# A nanobody against a polymerase nucleotidyl transferase domain

The target is a polymerase nucleotidyl transferase domain-containing protein from the Bacteroidota/Chlorobiota group, and the sequence used may be one domain of it. The binder is a nanobody of 116 residues.

Target sequence: MTDKLNILKDLKYHLQRHYNNTIKDIILFGSQASNTAKSDSDFDILIVLEKDYNRNDENIILDLCYDINLKYNIVINVHFISKTEINSLRGRQPLYTNALSNGIYA

Starting nanobody: QVQLQESGGGLVQPGGSLRLSCAASGDISRFSYAGWYRQSPGKQRELVATIFSDGSTLHVYSVKGRFTISRENAKNAWYLQMNSLKPEDTGVYYCHARSFRGVDSWGQGTQVTVSS

Computed backbone of the complex, before any changes:
């Protein structure tokens, strides 16, 4: 069975090892975080980056997340926000506020 | 089967501190991870914090910066230091562990009440 805490830890290690910039937080949210997940529920992940980021940064992280998808036979839905965006209109949207306030921080 | 026993719960004023302890009846090196959950009346049990065999940890946002999980392998125990307690932290706290073989162990729970 899927072990969400070990998966979250492994994802954090994989990203830290292979991505060259500082990730501030890796946050599991949604049904997996709230114990409402069914056995095949997606893993909703918010990546909080210390610095502003571009499409290349997103693609690198998405590729690394795909390695974890294959390893555990899961689907990771990845979302990105920078530290500075948290206080912007983007960061105030329900997706980000729920993840930041109610998620499991790796 | 490993048995887990919590201690250290009680009544405390807002802003106060408590330290919870979980004692295991066996060698905790068998655990892939261990941690704490809590349950408020009428709510589902929720994760609070986890410590892995390599010492890395997870927390929920509501306790970040206020609670610290730690482990003492020699005593077969792990701890939750709870500082700056809020009424929202009120609930029954359960220690939990999962072995490398995927077997879960749970304590019976200890009540924490934060009230003025």
């Amino acid at each position: 069975m899927t072990d969400k805490l070990n998966i979250l830890k492994d994802l954090k290690y994989h990203l830290q090892r292979h991505y060259n910039n500082t990730i501030k937080d890796i946050i599991l949210f949604g049904s997996q975080a709230s114990n409402t997940a069914k056995s095949d529920s997606d893993f909703d992940i918010l990546i909080v980056l210390e610095k502003d980021y571009n499409r290349n940064d997103e693609n690198i992280i998405l590729d690394l997340c795909y390695d974890i998808n294959l390893k555990y036979n899961i689907v990771i839905n990845v979302h990105f926000i920078s530290k500075t965006e948290i206080n912007s209109l983007r960061g105030r949207q329900p997706l980000y506020t729920n993840a930041l306030s109610n998620g499991i921080y790796a | 089967q490993v048995q887990l026993q919590e201690s250290g719960g009680g009544l405390v004023q807002p802003g106060g501190s408590l330290r919870l302890s979980c004692a295991a009846s066996g060698d905790i090196s068998r655990f892939s991870y261990a941690g704490w959950y809590r349950q408020s009346p009428g709510k589902q049990r929720e994760l609070v914090a986890t410590i892995f065999s390599d010492g890395s940890t997870l927390h929920v946002y509501s306790v970040k910066g206020r609670f610290t999980i730690s482990r003492e392998n020699a005593k077969n125990a792990w701890y939750l230091q709870m500082n700056s307690l809020k009424p929202e932290d009120t609930g029954v706290y359960y220690c939990h562990a999962r072995s490398f073989r995927g077997v879960d162990s749970w304590g019976q729970g200890t009540q924490v009440t934060v009230s003025s």

Residues are numbered sequentially along each chain, without an antibody numbering scheme. Every structure and effect described here comes from computation, and none from an assay.

The site joins the target's N-terminal helix, which carries L5, N6, L8 and K9, to its C-terminal loop, G103 to A106. In the starting model, the binder's CDR2 spans the two: F52 lies against the helix, L58 touches both, and D54 forms a salt bridge with target K9. Binder H59 and Y61 make backbone hydrogen bonds to the loop, while binder Y33 and R98 engage target D3.

All changes are in the binder. Each variant is built on the running best, initially the starting nanobody, and compared with it.

1. When L58->P/R98->K is modeled, the complex is strongly destabilized, and the binder has no reliable placement. Binder L58 normally rests on target L5, L8, I104 and A106, and R98, in CDR3, pairs with target D3. Proline constrains the backbone beside the hydrogen-bonding H59, while lysine keeps arginine's charge but loses its flat guanidinium group. Either could be responsible.

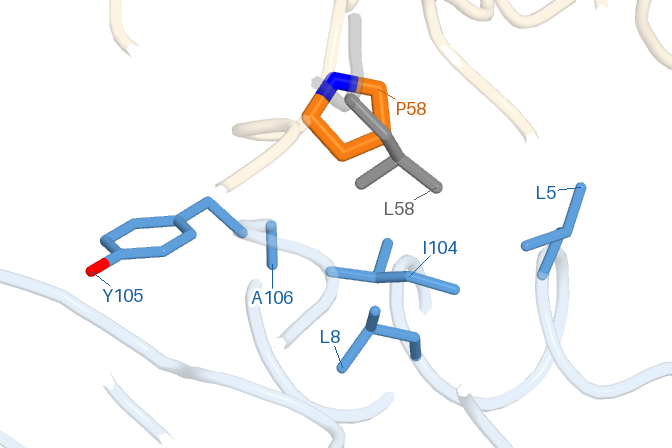
L58->P laid onto the earlier pose near target L5, L8 and I104, with the old side chain gray, the new one orange and target residues blue. Throughout, dashed lines are the polar contacts of just the one model drawn; the text goes by what most predictions agree on, which may be fewer bonds.

2. Carrying L58->Y/H59->Q, the binder is predicted to bind far worse than the running best, and its position becomes uncertain. Tyrosine may be too bulky for the nonpolar patch that leucine covers. Glutamine could in principle keep the backbone bond to target Y105, but its effect cannot be separated out.

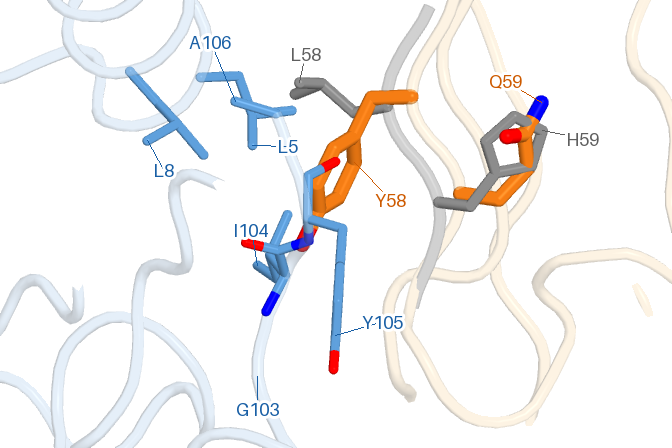
L58->Y/H59->Q laid onto the earlier pose near target L5, L8, I104 and Y105.

3. With the running best as the baseline, F52->A/L58->R sharply lowers predicted affinity and leaves no trustworthy binding mode. Alanine removes the ring that covers target L5, N6 and K9. Arginine brings a positive charge to a nonpolar patch near target lysines. Both are plausible liabilities.

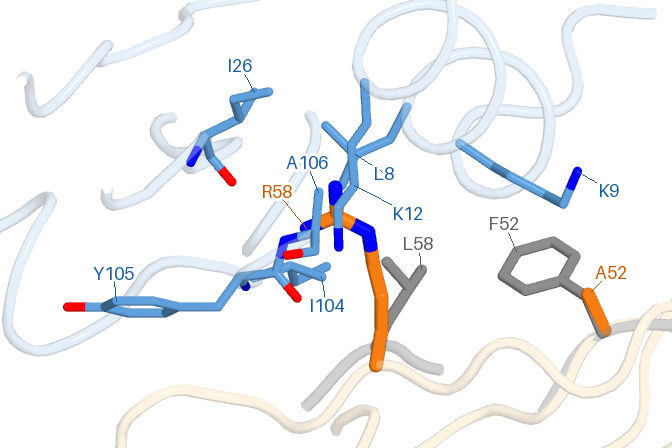
F52->A/L58->R laid onto the earlier pose near target L8, K9, K12 and I104.

4. Modeled binding for L58->Y/H59->M is likely far worse than that of the running best, again without a settled orientation. Tyrosine at binder position 58 has now fared badly beside both a polar and a nonpolar neighbor. That casts suspicion on its size, although both variants also give up H59.

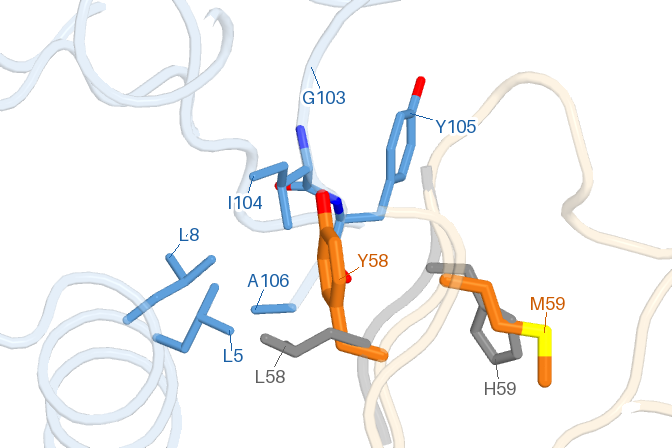
L58->Y/H59->M laid onto the earlier pose near target L5, L8, I104 and Y105.

5. Once D54->I/H59->F is in the sequence, affinity is expected to be much lower, and the model cannot place the binder with confidence. Isoleucine cannot form aspartate's salt bridge to target K9, and phenylalanine adds bulk beside target Y105. Their separate costs are unknown.

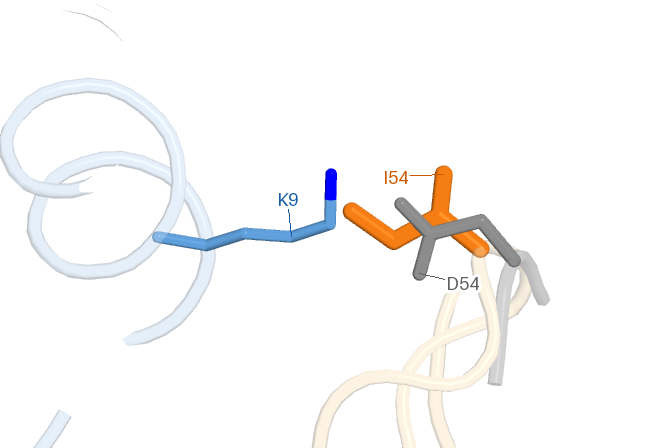
D54->I laid onto the earlier pose beside target K9.

6. As for T50->S, the binder ends up binding far worse in the prediction, with no dependable pose. Binder T50, in CDR2, only grazes target L5, and serine differs from it by one methyl group. So faint a contact does not explain so large a loss.

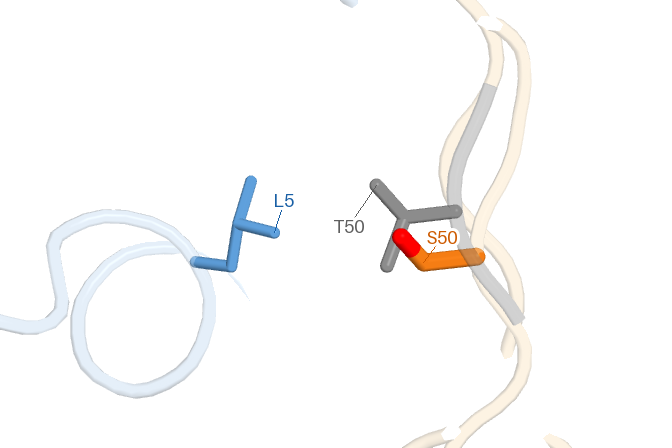
T50->S beside target L5.

7. When R101->S/D104->N is modeled, the complex is greatly destabilized and its geometry is uncertain. Neither of these CDR3 residues has a lasting contact with the target, so the contacts offer no explanation. Removing two charges might alter the shape of the binder's loop, but this is conjecture.

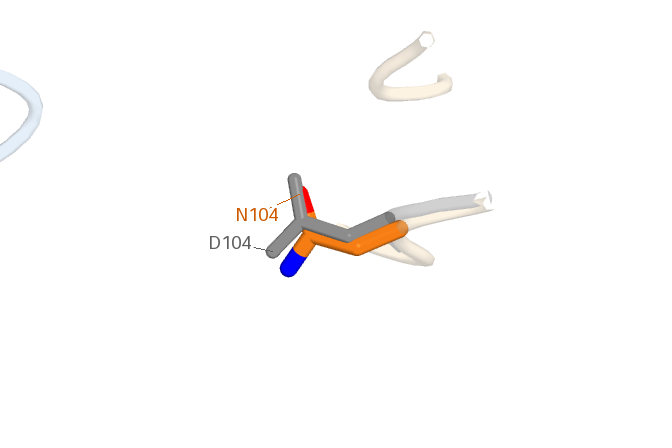
D104->N laid onto the earlier pose, with no target residue close enough to be drawn.

8. Carrying F52->Q, the binder is computed to bind much worse than the running best and finds no convincing placement. This variant isolates binder position 52. Phenylalanine offers a flat, nonpolar face to target L5, N6 and K9, and a flexible, polar glutamine probably cannot cover that stretch of helix as well.

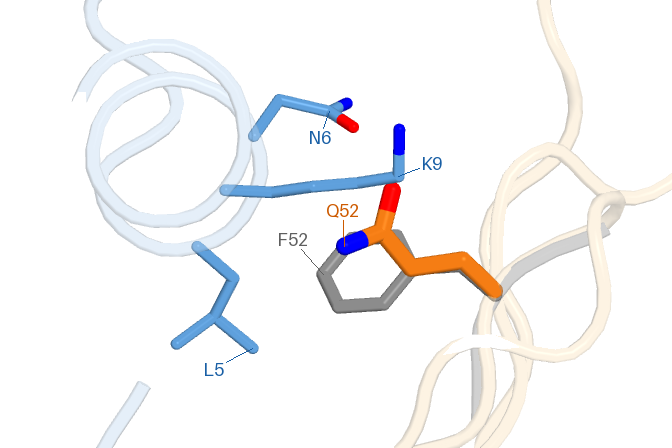
F52->Q laid onto the earlier pose near target L5, N6 and K9.

9. Against the same baseline, F52->T/D54->E lowers predicted affinity steeply, leaving the pose unresolved. Glutamate retains the charge that pairs with target K9, whereas threonine is much smaller than the ring it replaces. Loss of the ring would fit variant 8, though this pair cannot establish the cause.

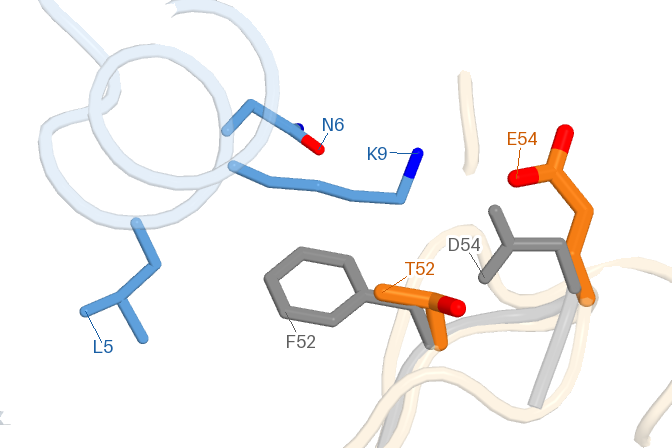
F52->T/D54->E laid onto the earlier pose near target L5, N6 and K9.

10. Computed binding for F52->W/H59->M likely falls far short of the running best, and no reliable arrangement emerges. Tryptophan is aromatic, but it may be too large for phenylalanine's place against the target helix. The accompanying loss of binder H59 prevents a firm assignment.

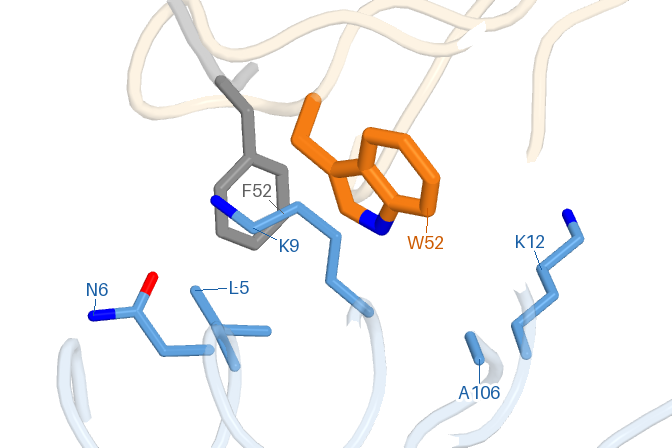
F52->W near target L5, N6, K9, K12 and A106.

11. Once I28->L/L58->I is in the sequence, predicted affinity is far lower and the binder's placement is doubtful. Binder I28, in CDR1, makes no persistent target contact. At position 58, isoleucine keeps leucine's size and nonpolar character but distributes its bulk differently near target L5 and I104. The contacts do not reveal why such conservative changes cost so much.

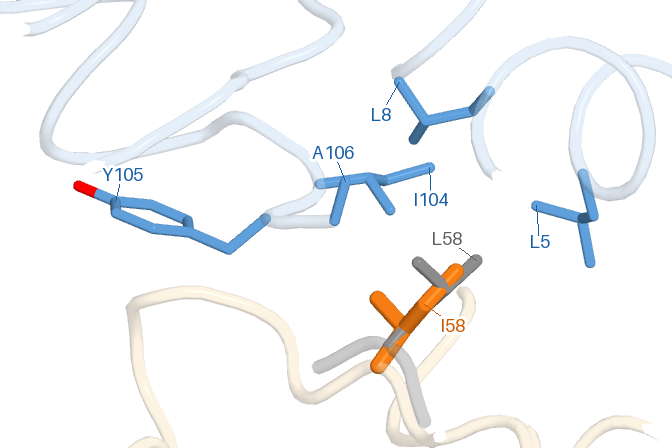
L58->I laid onto the earlier pose near target L5, L8, I104 and A106.

12. As for F52->W/D54->S, modeled binding ends up much worse, with no clear docking position. Serine removes the charge facing target K9, while tryptophan again enlarges the ring on the helix. Both tryptophan variants are consistent with a size limit at binder position 52, but neither tests it alone.

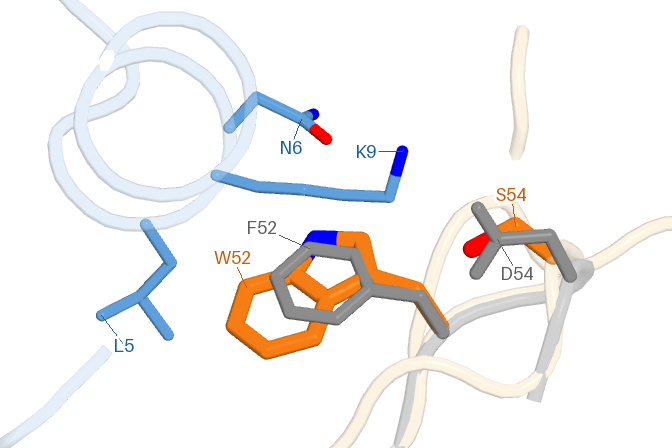
F52->W/D54->S laid onto the earlier pose near target L5, N6 and K9.

13. When Y33->R/S53->P is modeled, the complex is severely destabilized and has no dependable structure. Binder Y33, in CDR1, hydrogen-bonds to target D3 and lies against target L5 and N6. Arginine might pair with the aspartate but lacks the aromatic ring. Binder S53 has no steady target contact, yet proline there could distort CDR2 between F52 and D54.

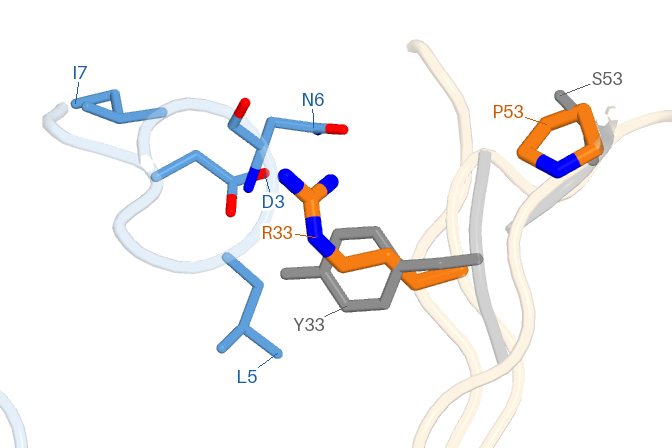
Y33->R/S53->P laid onto the earlier pose near target D3, L5 and N6.

14. Carrying F52->H/D54->W, the binder is expected to bind far worse than the running best, and its orientation is unsettled. Histidine offers the target helix a smaller, more polar ring, and tryptophan replaces the acidic partner of target K9. Both may contribute. The running best is still the starting nanobody.

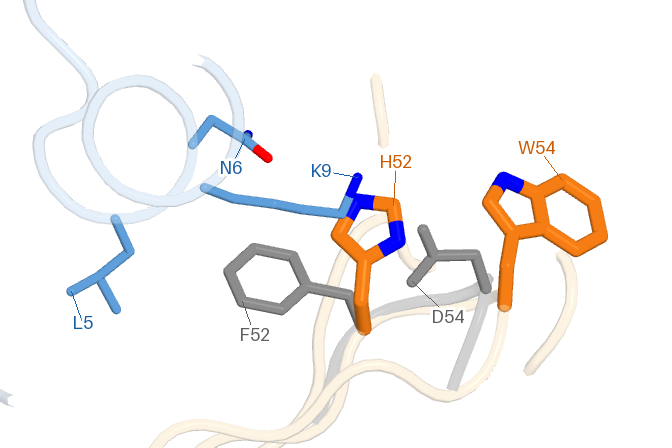
F52->H/D54->W laid onto the earlier pose near target L5, N6 and K9.

15. Relative to the running best, T50->A/L58->V raises predicted affinity. Binder A50 brushes target L5, as threonine did. V58 keeps contact with target L5 and I104 but no longer reaches L8 or A106, and binder Y33 loses its close fit against target D3. Since the interface improves while shedding contacts, smaller side chains may let the surfaces settle together more comfortably. Small size alone is not enough, given the result with serine at position 50. Both changes are carried forward.

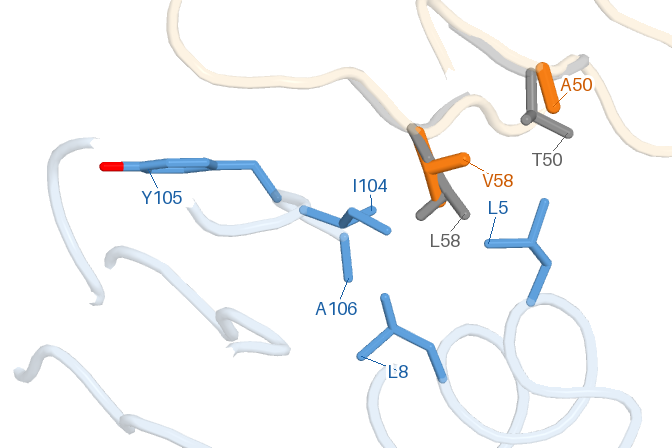
T50->A/L58->V near target L5, L8, I104 and A106.

16. Modeled binding for D54->E/S56->F is likely better than that of the running best. Binder S56 only skims target K9 and Y13, whereas F56 lies against K9, K12, Y13 and A106. An aromatic ring suits this surface, since lysine's hydrocarbon stem and tyrosine's ring both offer nonpolar contact. Binder E54 keeps the salt bridge to target K9 but loses the hydrogen bond that D54 makes to target Y13 in the running best. Elsewhere, binder S32 and Y33 lose contacts with target N6, and binder R45 loses its bond to target N35. The new ring may outweigh these losses, and the pair is carried forward.

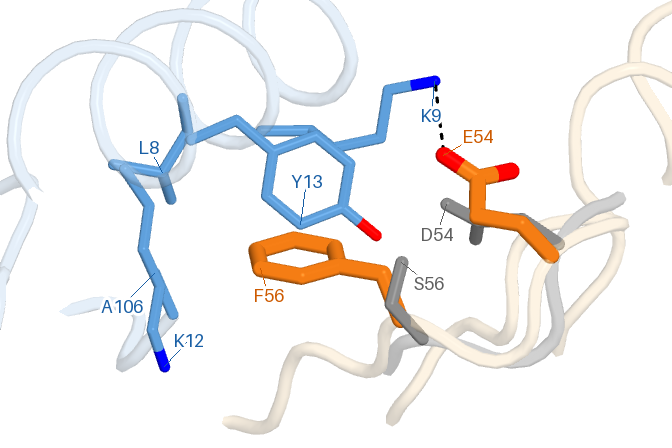
D54->E/S56->F near target K9, K12, Y13 and A106.

17. Once V58->L is in the sequence, affinity is predicted to be lower. The restored leucine reaches target L8 and A106 and still touches L5, but it gives up I104. This single change shows that valine is favored in this background, perhaps because its compact shape sits better between target L5 and I104. V58 stays.

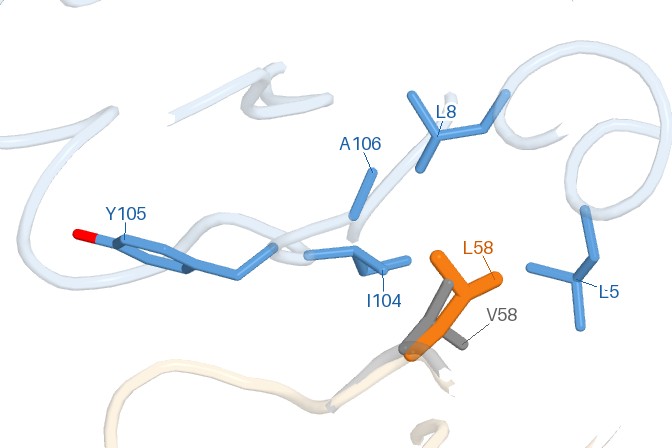
V58->L near target L5, L8, I104 and A106.

18. As for E54->D, the binder ends up binding better in the model. Both acids form a salt bridge with target K9. Glutamate also leans against K9 and Y13, whereas the shorter aspartate hydrogen-bonds to Y13, apparently the more useful interaction. This variant becomes the running best. It differs from variant 15 only by F56, so the gain in variant 16 can now be credited to that ring.

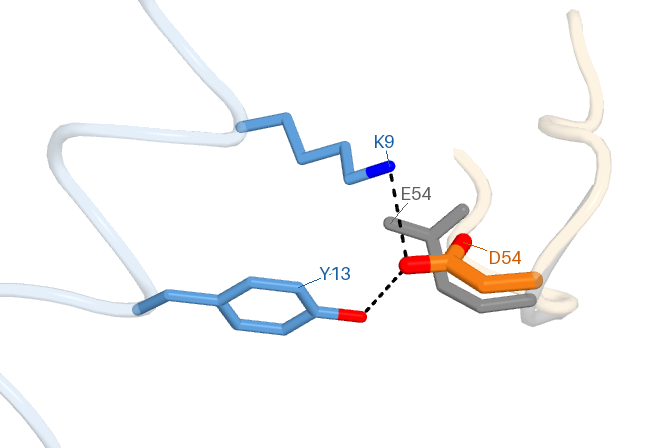
E54->D beside target K9 and Y13.

19. When Y33->I/D54->E is modeled, the complex is destabilized. Binder I33 touches target T2 and L5 but cannot make tyrosine's hydrogen bond to D3, and E54 again gives up the bond to target Y13. Binder R98 loses its close fit against target D3 and gains contact with T2, while binder Y37 meets target M1. Glutamate is already disfavored on its own, so the cost of isoleucine remains uncertain. Neither change is kept.

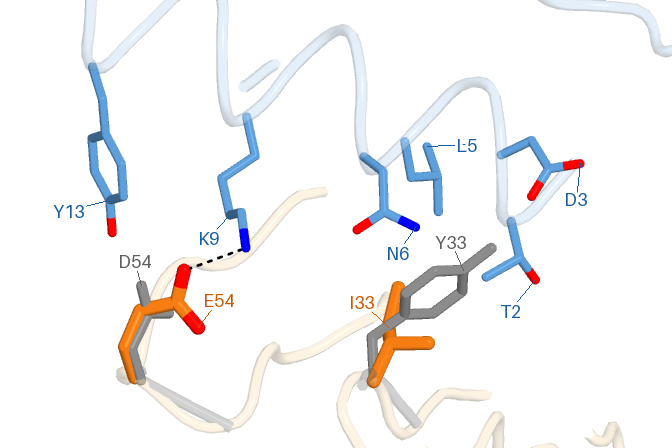
Y33->I/D54->E near target T2, D3, L5, K9 and Y13.

The best design overall is variant 18, which differs from the start by T50->A/S56->F/L58->V. It is predicted to bind far better than the starting nanobody, and its interface is modeled with confidence.

Final nanobody: QVQLQESGGGLVQPGGSLRLSCAASGDISRFSYAGWYRQSPGKQRELVAAIFSDGFTVHVYSVKGRFTISRENAKNAWYLQMNSLKPEDTGVYYCHARSFRGVDSWGQGTQVTVSS

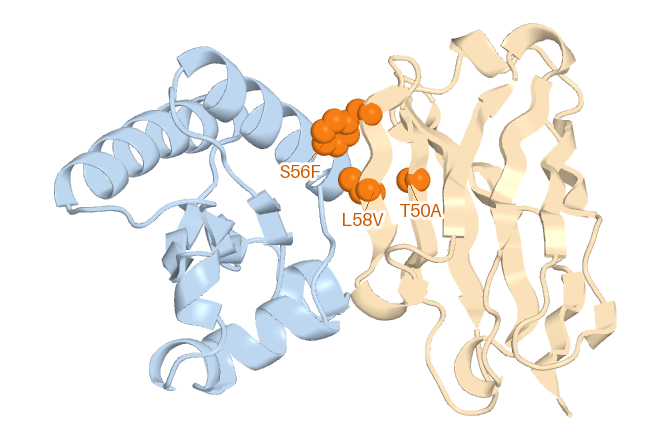
The whole final complex, with the target pale blue, the binder pale orange and the side chains that differ from the start shown as orange spheres.

The predictions favor a binder whose CDR2 bridges the target's N-terminal helix and C-terminal loop. Along the helix, they favor phenylalanine at binder position 52, over target L5, N6 and K9, and another at 56, over target K9, K12, Y13 and A106. Between them, position 54 is best served by aspartate, which pairs with target K9 and hydrogen-bonds to Y13. Position 58 favors a compact valine against target L5, I104 and A106. Alanine at 50 accompanies it, although its own contribution is untested.

Around this center, binder Y33 supplies a hydrogen bond and R98 a salt bridge to target D3. Binder H59 holds the backbone of target Y105, framework L47 covers target L5 and I104, and framework Y61 lies against target S101 and Y105. These are sensible to preserve, though none is changed in isolation.

The predictions argue against replacing binder F52, lengthening D54 to glutamate, or putting serine at position 50 of the starting sequence. Variants with bulky, charged or proline residues at 58 also fare poorly, though always alongside a second change. The modeled target rewards aromatic cover on its helix, a short acid beside K9 and a small nonpolar side chain where helix meets loop.